# Nanobody variants against a Sphingobium DUF86 domain-containing protein

The target is a DUF86 domain-containing protein from Sphingobium.

Target sequence: MLAEDRDLAYLQTIVLLAERIKAHLDKVTVAQFMDSYDDIDLLSYRLSMVGEYANKLSASFRASHDHMPWIAMIGLRNIVAHEYARVDPGRIWATATDDLAALEQLCRDQIKLREP

Starting nanobody, numbered sequentially rather than by an antibody scheme: QVQLVETGGGLVQPGGSLRLSCTASGFTVKYFSMHWVRQAPGKGLEWLSSITGLGVEISYADSVKGRFTISRDNAKNTLYLQMNSLQPDDTAVYFCAREQGYFRGDGSLYWGQGTQVTVSS

Folding the sequences together gives this model.
């Protein structure tokens, strides 16, 4: 079994998380989101899991795509897990609306290369 | 397309006051943590003040505490810095800034072109 086989499962999980995040954003405005700790917590959790699965990707995978801000993605997981009170809801919203698309597209492209 | 435009700089005598404005487009100011930062000639960036999104938490650098006040006007989508008791070492270009999303690796802030404040005796 190759390290690339484990990467495929992690890439697929990141895409699933991105799809769930987009479905959530389709249901709320930024004003509704900012008034709802449940929505803030849900988006924060899902984005932190994107960071967790970015960390699970092989070191060689991350090195091959060093334009992606892997350290920043992994850092958010640590903030959400250990420093919940420091999570900034505006930054969470911006992460989902502005930053996630590039990672999602990379993951989809890499999945496509690995599918028979 | 996040944009920040600072205005209100100029020449002022020591002890004087100025109010800087930062007009935002492409986002709603009240939902984001915002900052004022300055750069004196030949020096690095100095953080001055922050106001958190949603919350009412406001913080200041010791060098400006008691003299500078950060505020915002959500109807105008504008951040302000009221600067009192200005001294020559407050001479700098002043920038407003907004936090970027967590997954940005090239810098943590959006900022504008800045506005020059010159305090001369």
């Amino acid at each position: 079994m190759l390290a690339e086989d484990r990467d495929l499962a992690y890439l697929q999980t990141i895409v699933l998380l991105a799809e769930r995040i987009k479905a959530h954003l389709d249901k709320v405005t930024v004003a509704q989101f900012m008034d709802s700790y449940d929505d803030i917590d849900l988006l924060s959790y899902r984005l932190s899991m994107v960071g967790e699965y970015a960390n699970k990707l092989s070191a060689s995978f991350r090195a091959s795509h060093d334009h992606m801000p892997w350290i920043a993605m992994i850092g958010l997981r640590n903030i959400v897990a250990h420093e919940y009170a420091r999570v900034d809801p505006g930054r969470i919203w911006a992460t989902a609306t502005d930053d996630l698309a590039a990672l999602e597209q990379l993951c989809r492209d890499q999945i496509k290369l690995r599918e028979p | 397309q996040v944009q920040l435009v600072e205005t209100g700089g100029g020449l002022v005598q020591p002890g004087g006051s100025l109010r800087l404005s930062c007009t935002a487009s492409g986002f709603t100011v009240k939902y984001f943590s915002m900052h004022w930062v300055r750069q004196a000639p030949g020096k690095g960036l100095e953080w001055l003040s922050s106001i958190t999104g949603l919350g009412v938490e406001i913080s200041y650098a010791d060098s400006v505490k008691g003299r500078f006040t950060i505020s915002r006007d959500n109807a105008k989508n504008t951040l302000y810095l009221q600067m009192n008791s200005l001294q020559p070492d407050d001479t700098a270009v002043y920038f407003c800034a907004r936090e970027q999303g967590y997954f940005r690796g090239d810098g943590s802030l959006y900022w504008g072109q800045g506005t020059q404040v010159t305090v001369s005796s």

Every structure and effect described here is predicted, and none rests on a binding measurement.

## What does p.Tyr102Leu/p.Phe103Gly do?

This mutant is predicted to weaken binding greatly, so the starting design remains the current lead. In the binder's CDR3 loop, Tyr102 rests against target Leu76, Ile79, Arg91 and Ile92, while Phe103 meets target Leu47, Val50, Met73, Leu76, Thr95 and Asp99. Without these rings, the nanobody has no reliable modelled position. Leucine and glycine probably leave too much of this largely hydrophobic, helical surface uncovered.

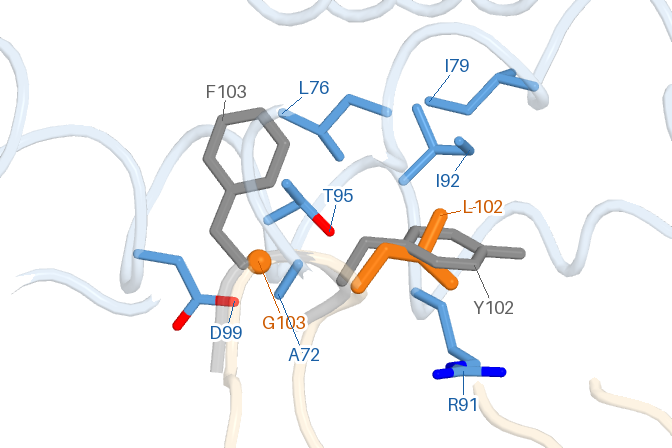
The p.Tyr102Leu/p.Phe103Gly changes, with old side chains in gray, new ones in orange, and target residues including Leu76, Ile79 and Ile92 in blue. Each close-up shows one of several predicted models, with close polar atoms joined by dashes; some don't hold up in repeat predictions, and the text doesn't count them.

## How does p.Arg98Glu/p.Gly105Tyr fare?

It comes out behind the current lead in the prediction and is dropped. In CDR3, Arg98 grazes target Ala94 and Asp98, whereas glutamate makes no lasting contact. Binder Tyr105 lies more fully against target Pro69 than glycine did. An acid near target Asp98 may cost more than the added packing returns, though either change could be responsible.

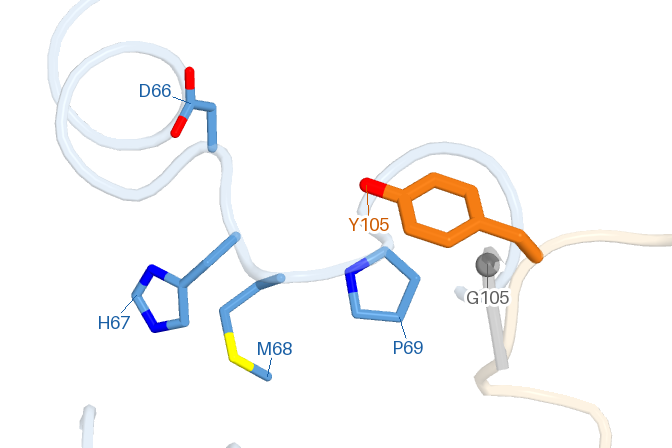
The p.Gly105Tyr change beside target Asp66, His67, Met68 and Pro69.

## What follows from p.Tyr102Gln/p.Arg104Val?

The pair is predicted to be severely damaging and is not kept. Binder Arg104, in CDR3, forms a salt bridge with target Asp99, which valine cannot do. Glutamine at binder position 102 can form hydrogen bonds but lacks tyrosine's broad packing face. No dependable complex emerges, so these explanations rest on the old contacts alone.

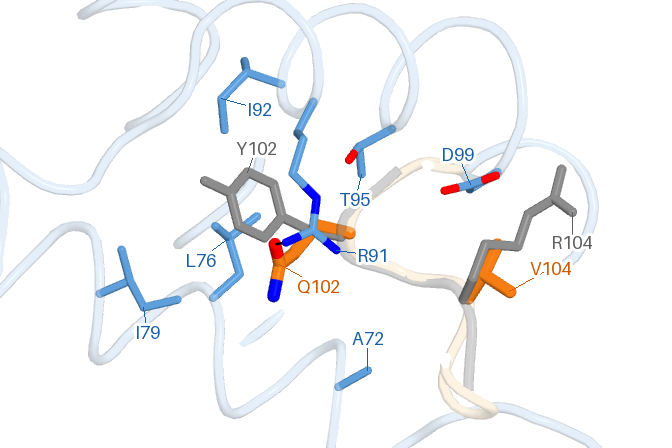
The p.Tyr102Gln/p.Arg104Val changes, with target residues including Leu76, Arg91 and Asp99.

## Where does p.Tyr31Leu/p.Tyr102Asn land?

It lands far behind in the prediction, and the current lead stands. Binder Tyr31, in CDR1, covers a separate helical patch made of target Val30, Ala31 and Met34. Leucine offers less flat surface there, while asparagine seems too short and polar to replace binder Tyr102. The mutant cannot be placed with confidence, perhaps because both patches are disturbed at once.

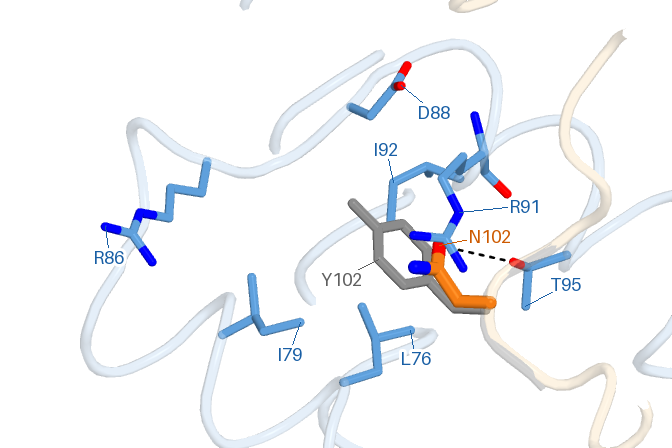
The p.Tyr102Asn change, with target residues including Leu76, Ile79, Asp88 and Arg91.

## What is the effect of p.Lys30Ser/p.Gln100Arg?

This mutant is predicted to strengthen binding greatly and becomes the current lead, carrying both changes forward. Binder position 30, in CDR1, has no stable target contact as lysine or serine. Position 100, in CDR3, keeps its backbone hydrogen bond to target Arg91. The pair moves a positive charge from one loop to another, but the contacts neither explain the gain nor show which change supplies it.

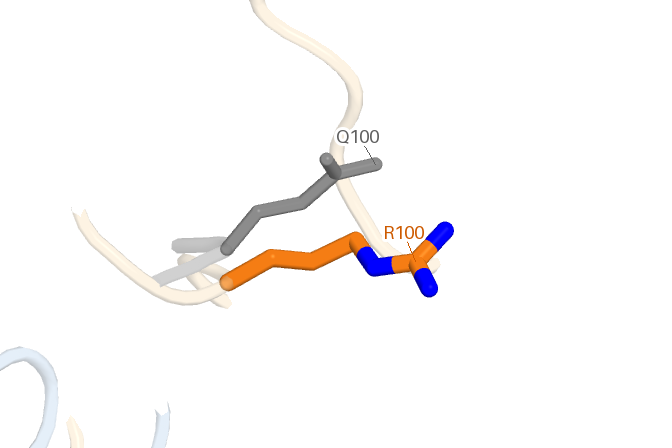
The p.Gln100Arg change, with no target residue near enough to be drawn.

## How does p.Ser33Asp/p.Arg98Met compare?

It comes out far behind the current lead in the prediction. In CDR1, Ser33 hydrogen-bonds to Asp88 on a target loop. Aspartate instead brings two negative charges together, a likely source of repulsion. Binder Met98 loses arginine's light touch on target Ala94, and Leu54, in CDR2, leaves target Pro89. A new salt bridge from binder Arg100 to target Asp98 does not rescue the mutant.

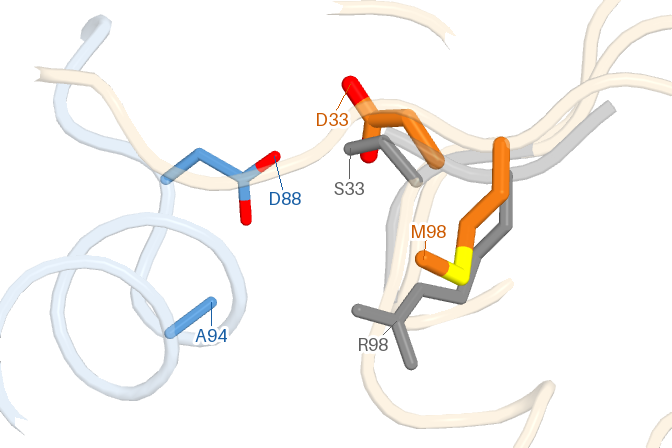
The p.Ser33Asp/p.Arg98Met changes with target Asp88 and Ala94.

## What happens with p.Tyr31Leu/p.Gly101Val?

Binding is predicted to weaken sharply, and neither change is kept. Binder Gly101, in CDR3, skims target Arg91, Ala94, Thr95 and Asp99. A branched valine may crowd that space or bend the loop, while leucine removes the binder's ring from target Val30, Ala31 and Met34. With no trustworthy placement for the mutant, both ideas remain inferences.

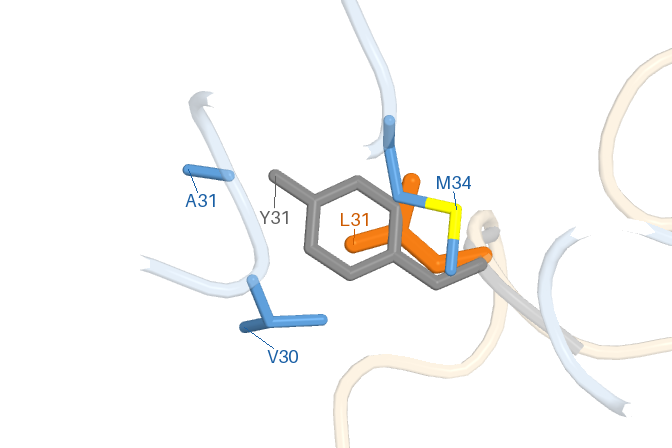
The p.Tyr31Leu change, overlaid on the earlier design's pose beside target Val30, Ala31 and Met34.

## What does p.Phe32His/p.Gly105Pro do?

The pair is predicted to be advantageous, and this mutant becomes the current lead. In CDR1, His32 sits against target Gly90 as phenylalanine did. In CDR3, Pro105 only brushes target Pro69, like the glycine it replaces. Binder Leu54 even loses its contact with target Met34, so added packing does not explain the gain. Proline may steady the loop, but its effect is not separated from histidine's.

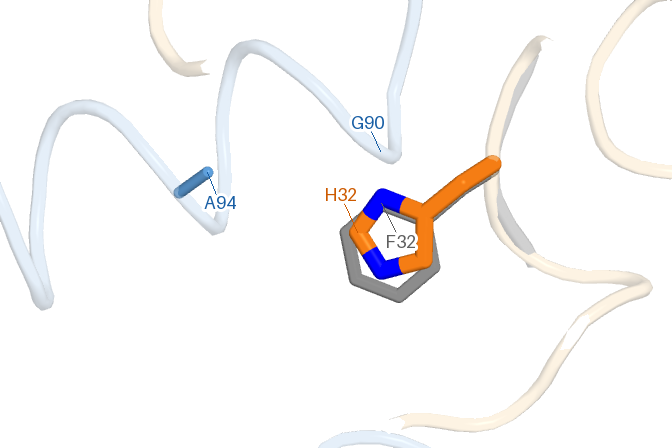
The p.Phe32His change near target Gly90 and Ala94.

## How does p.Tyr102Glu/p.Phe103Met fare?

It is predicted to be highly damaging, leaving the current lead in place. Glutamate brings a charge to where the binder's tyrosine met target Leu76, Ile79 and Ile92. Methionine is hydrophobic but more flexible than phenylalanine, and may fit less well against target Leu47, Val50 and Met73. The modelled complex is too uncertain to reveal new contacts.

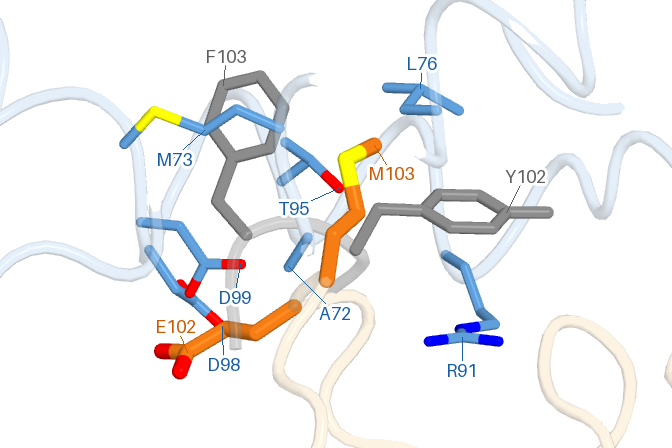
The p.Tyr102Glu/p.Phe103Met changes, overlaid on the earlier design's pose with target residues including Met73, Leu76 and Arg91.

## Where does p.Tyr31Phe/p.Arg98Glu land?

It falls far behind in the prediction and is set aside. Binder Phe31 keeps contact with target Met34 but loses Val30 and Ala31, and binder Glu98 no longer reaches target Ala94. The earlier mutant containing p.Arg98Glu lost less ground, hinting that the tyrosine hydroxyl matters. However, that mutant had a different parent and a different partner change.

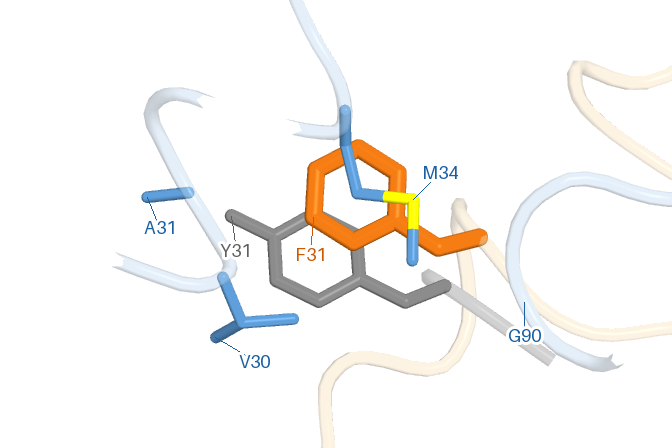
The p.Tyr31Phe change with target Val30, Ala31, Met34 and Gly90.

## What follows from p.Tyr31Phe/p.Arg104Tyr?

These changes are predicted to weaken binding greatly and are dropped. Here binder Phe31 retains target Val30, Ala31 and Met34. Binder Tyr104 lies against target Pro69 and Asp99 and makes a backbone hydrogen bond to target Arg91, but arginine's salt bridge is gone.

The interface also shifts. Binder Arg98, Gly101 and Tyr102 gain contacts with target Asp98, Asp99 and Thr95, respectively. Meanwhile, binder His32 leaves target Gly90, Ser33 loses its bond to target Asp88, and Glu99 stops packing against target Arg91. The new contacts apparently cannot replace the old ones.

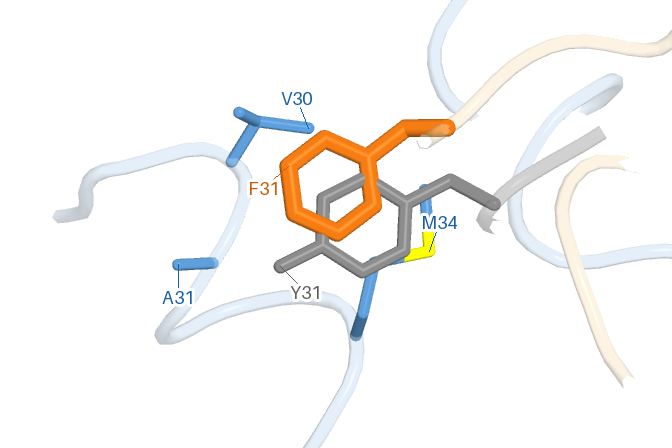
The p.Tyr31Phe change beside target Val30, Ala31 and Met34.

## What is the effect of p.Ser33Tyr/p.Tyr102Phe?

The pair is predicted to be very damaging, so the current lead stays. Binder Tyr33 leans on target Asp88 without serine's hydrogen bond. Binder Phe102 preserves the ring packing and the backbone bond to target Thr95, but has no hydroxyl for the backbone of target Asp88. Elsewhere, binder His32 loses target Gly90 and binder Arg98 gains a salt bridge to target Asp98. Both changes remove hydrogen bonding to the same target residue, suggesting that packing alone is insufficient there.

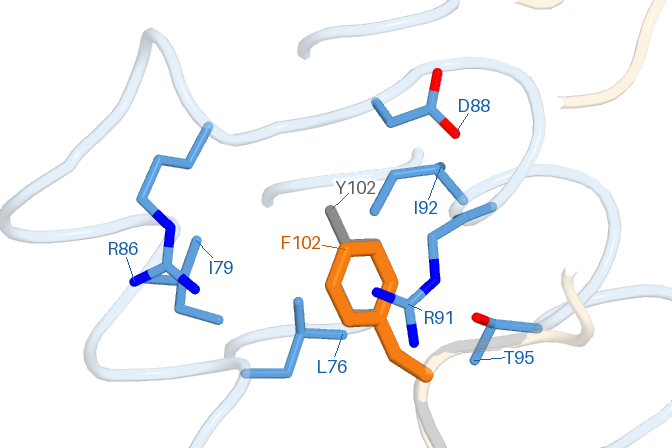
The p.Tyr102Phe change, with target residues including Ile79, Asp88, Arg91 and Thr95.

## How does p.Val56Gly/p.Asp106Pro compare?

It comes out ahead in the prediction, and both changes join the current lead. Neither binder position 56, in CDR2, nor 106, in CDR3, makes a lasting target contact before or after, so the contacts offer no explanation. Altered loop flexibility could contribute, as could removing an acid from a loop that approaches target Asp98 and Asp99.

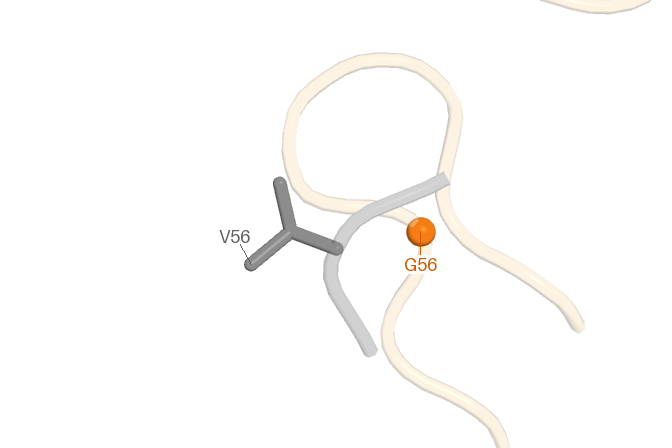
The p.Val56Gly change, with no target residue close enough to appear.

## What happens with p.Arg100Ser/p.Phe103Gly?

Predicted binding weakens steeply against the current lead, and the mutant is discarded. Glycine removes the binder ring that met target Leu47, Val50, Met73 and Leu76. Serine could in principle keep the backbone bond from binder position 100 to target Arg91, but no convincing bound arrangement is found. Lost hydrophobic packing is a plausible cause, although losing the arginine may also matter.

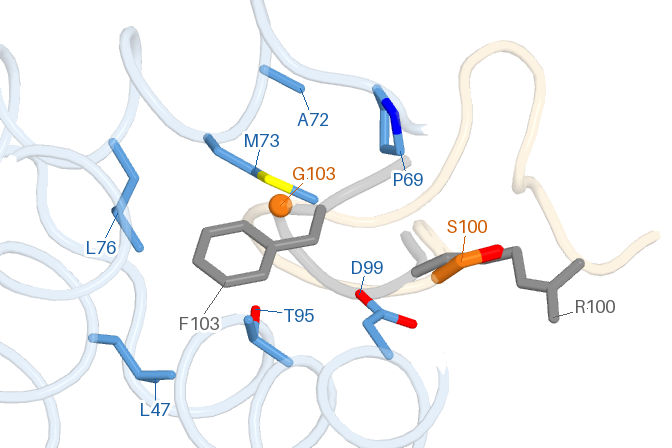
The p.Arg100Ser/p.Phe103Gly changes, overlaid on the earlier design's pose with target residues including Leu47, Met73 and Leu76.

## What does p.Tyr31Ile/p.Tyr102Glu do?

It is predicted to be severely damaging and is not carried forward. Binder Ile31 keeps target Val30 and Met34, trading Ala31 for Trp93. Binder Glu102 forms a salt bridge with target Arg91 but loses target Ile79, Ile92 and the bond to Asp88.

Binder Arg98 also gains a salt bridge, to target Asp98. However, binder His32 and Ser33 let go of target Gly90 and Asp88, and binder Glu99 no longer packs against target Arg91. Extra charge pairs seem a poor exchange for the lost packing and hydrogen bonds.

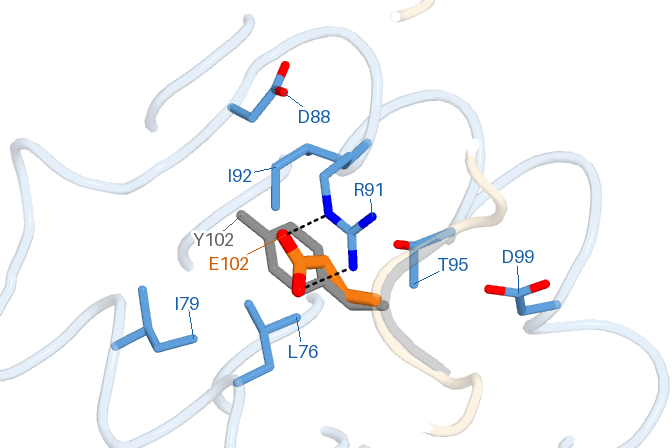
The p.Tyr102Glu change, with target residues including Leu76, Asp88, Arg91 and Thr95.

## How does p.Tyr102Asn/p.Phe103Tyr fare?

It comes out far behind in the prediction, and the current lead holds. Asparagine removes the binder's ring from target Ile79 and Ile92. Tyrosine keeps a ring at binder position 103, but adds a hydroxyl that may lack a partner near target Leu47 and Val50. The mutant's placement is unresolved, and since p.Tyr102Asn also featured in an earlier large loss, binder Tyr103 cannot be judged alone.

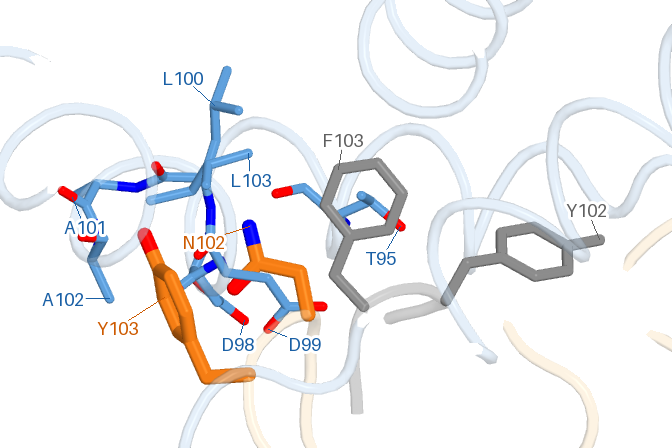
The p.Tyr102Asn/p.Phe103Tyr changes, overlaid on the earlier design's pose with target residues including Thr95, Asp99 and Leu100.

## What follows from p.Arg100Asn/p.Phe103Arg?

The pair is predicted to weaken binding drastically and is dropped. Before the changes, binder Arg100 bonds through its backbone to target Arg91, and Phe103 does so to target Asp99. Arginine might seem suited to that acid, but the ring it replaces lies largely among nonpolar side chains, where a charge is probably costly. No reliable complex is available to check this.

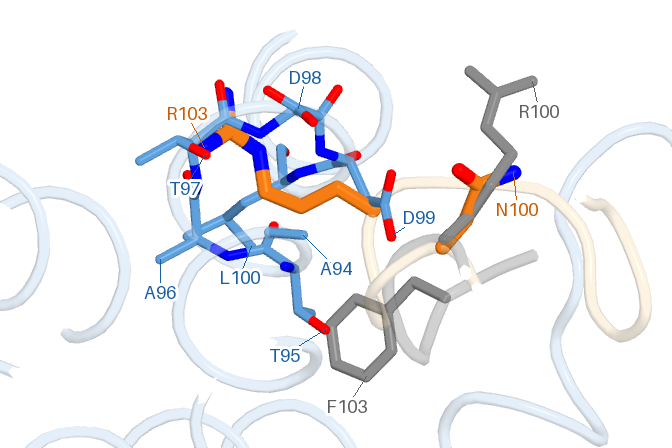
The p.Arg100Asn/p.Phe103Arg changes, overlaid on the earlier design's pose with target residues including Thr95, Asp98 and Asp99.

## Where does p.Tyr31Ile/p.His32Ser land?

It lands far behind the current lead in the prediction. Binder Ile31 touches target Val30 and Met34 but loses Ala31, and the small Ser32 no longer holds against target Gly90. A salt bridge from binder Arg98 to target Asp98 appears again without offsetting the loss. The neighbouring CDR1 rings probably cover this surface better than the smaller side chains do.

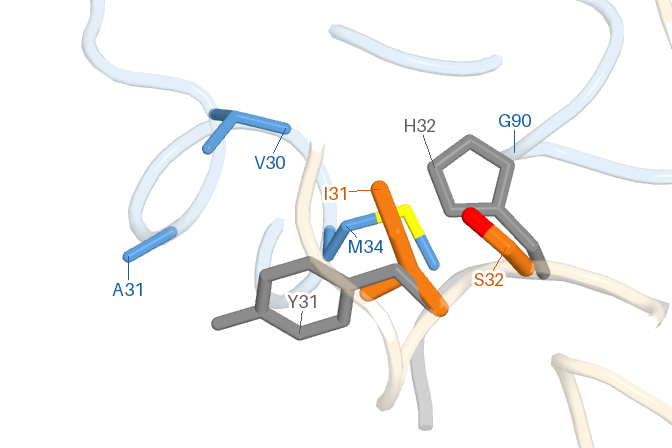
The p.Tyr31Ile/p.His32Ser changes with target Val30, Ala31, Met34 and Gly90.

## The design with p.Lys30Ser/p.Phe32His/p.Val56Gly/p.Gln100Arg/p.Gly105Pro/p.Asp106Pro

This is the best design of the series. It comes out far ahead of the start in the prediction, and its interface is modelled with confidence.

Final sequence: QVQLVETGGGLVQPGGSLRLSCTASGFTVSYHSMHWVRQAPGKGLEWLSSITGLGGEISYADSVKGRFTISRDNAKNTLYLQMNSLQPDDTAVYFCARERGYFRPPGSLYWGQGTQVTVSS

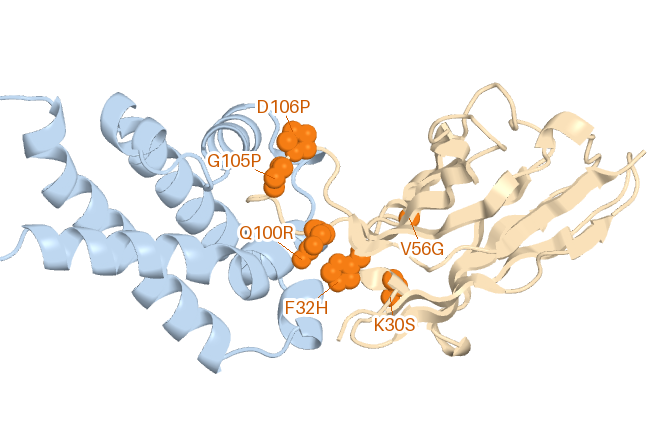
The whole final complex, with the target in pale blue, the binder in pale orange, and side chains that differ from the start as orange spheres.

## What does this target want from a binder?

The predictions favor an aromatic pair in CDR3. Binder Tyr102 combines a ring against target Leu76, Ile79, Arg91 and Ile92 with a hydroxyl for the backbone of target Asp88. Binder Phe103 supplies a nonpolar ring for target Leu47, Val50, Met73 and Leu76. Complementary charges flank them, with binder Glu99 paired to target Arg91 and binder Arg104 to target Asp99.

In CDR1, they favor Tyr31 over target Val30, Ala31 and Met34, a ring such as His32 against target Gly90, and the small hydrogen-bond donor Ser33 beside target Asp88. The predicted gains come around this core, with binder Ser30 and Arg100, His32 and Pro105, and Gly56 and Pro106. All changes came in pairs, so preferences at single positions are inferences.

On the binder, the predictions argue against removing the rings at 31, 102 or 103, stripping the hydroxyl from Tyr31 or Tyr102, and placing charges at 102 or 103. They also disfavor an acid or a bulky ring at 33, valine at 101, and replacing Arg98 or Arg104. Above all, they favor preserving the aromatic packing and the hydrogen bonds to target Asp88 over trading them for new salt bridges.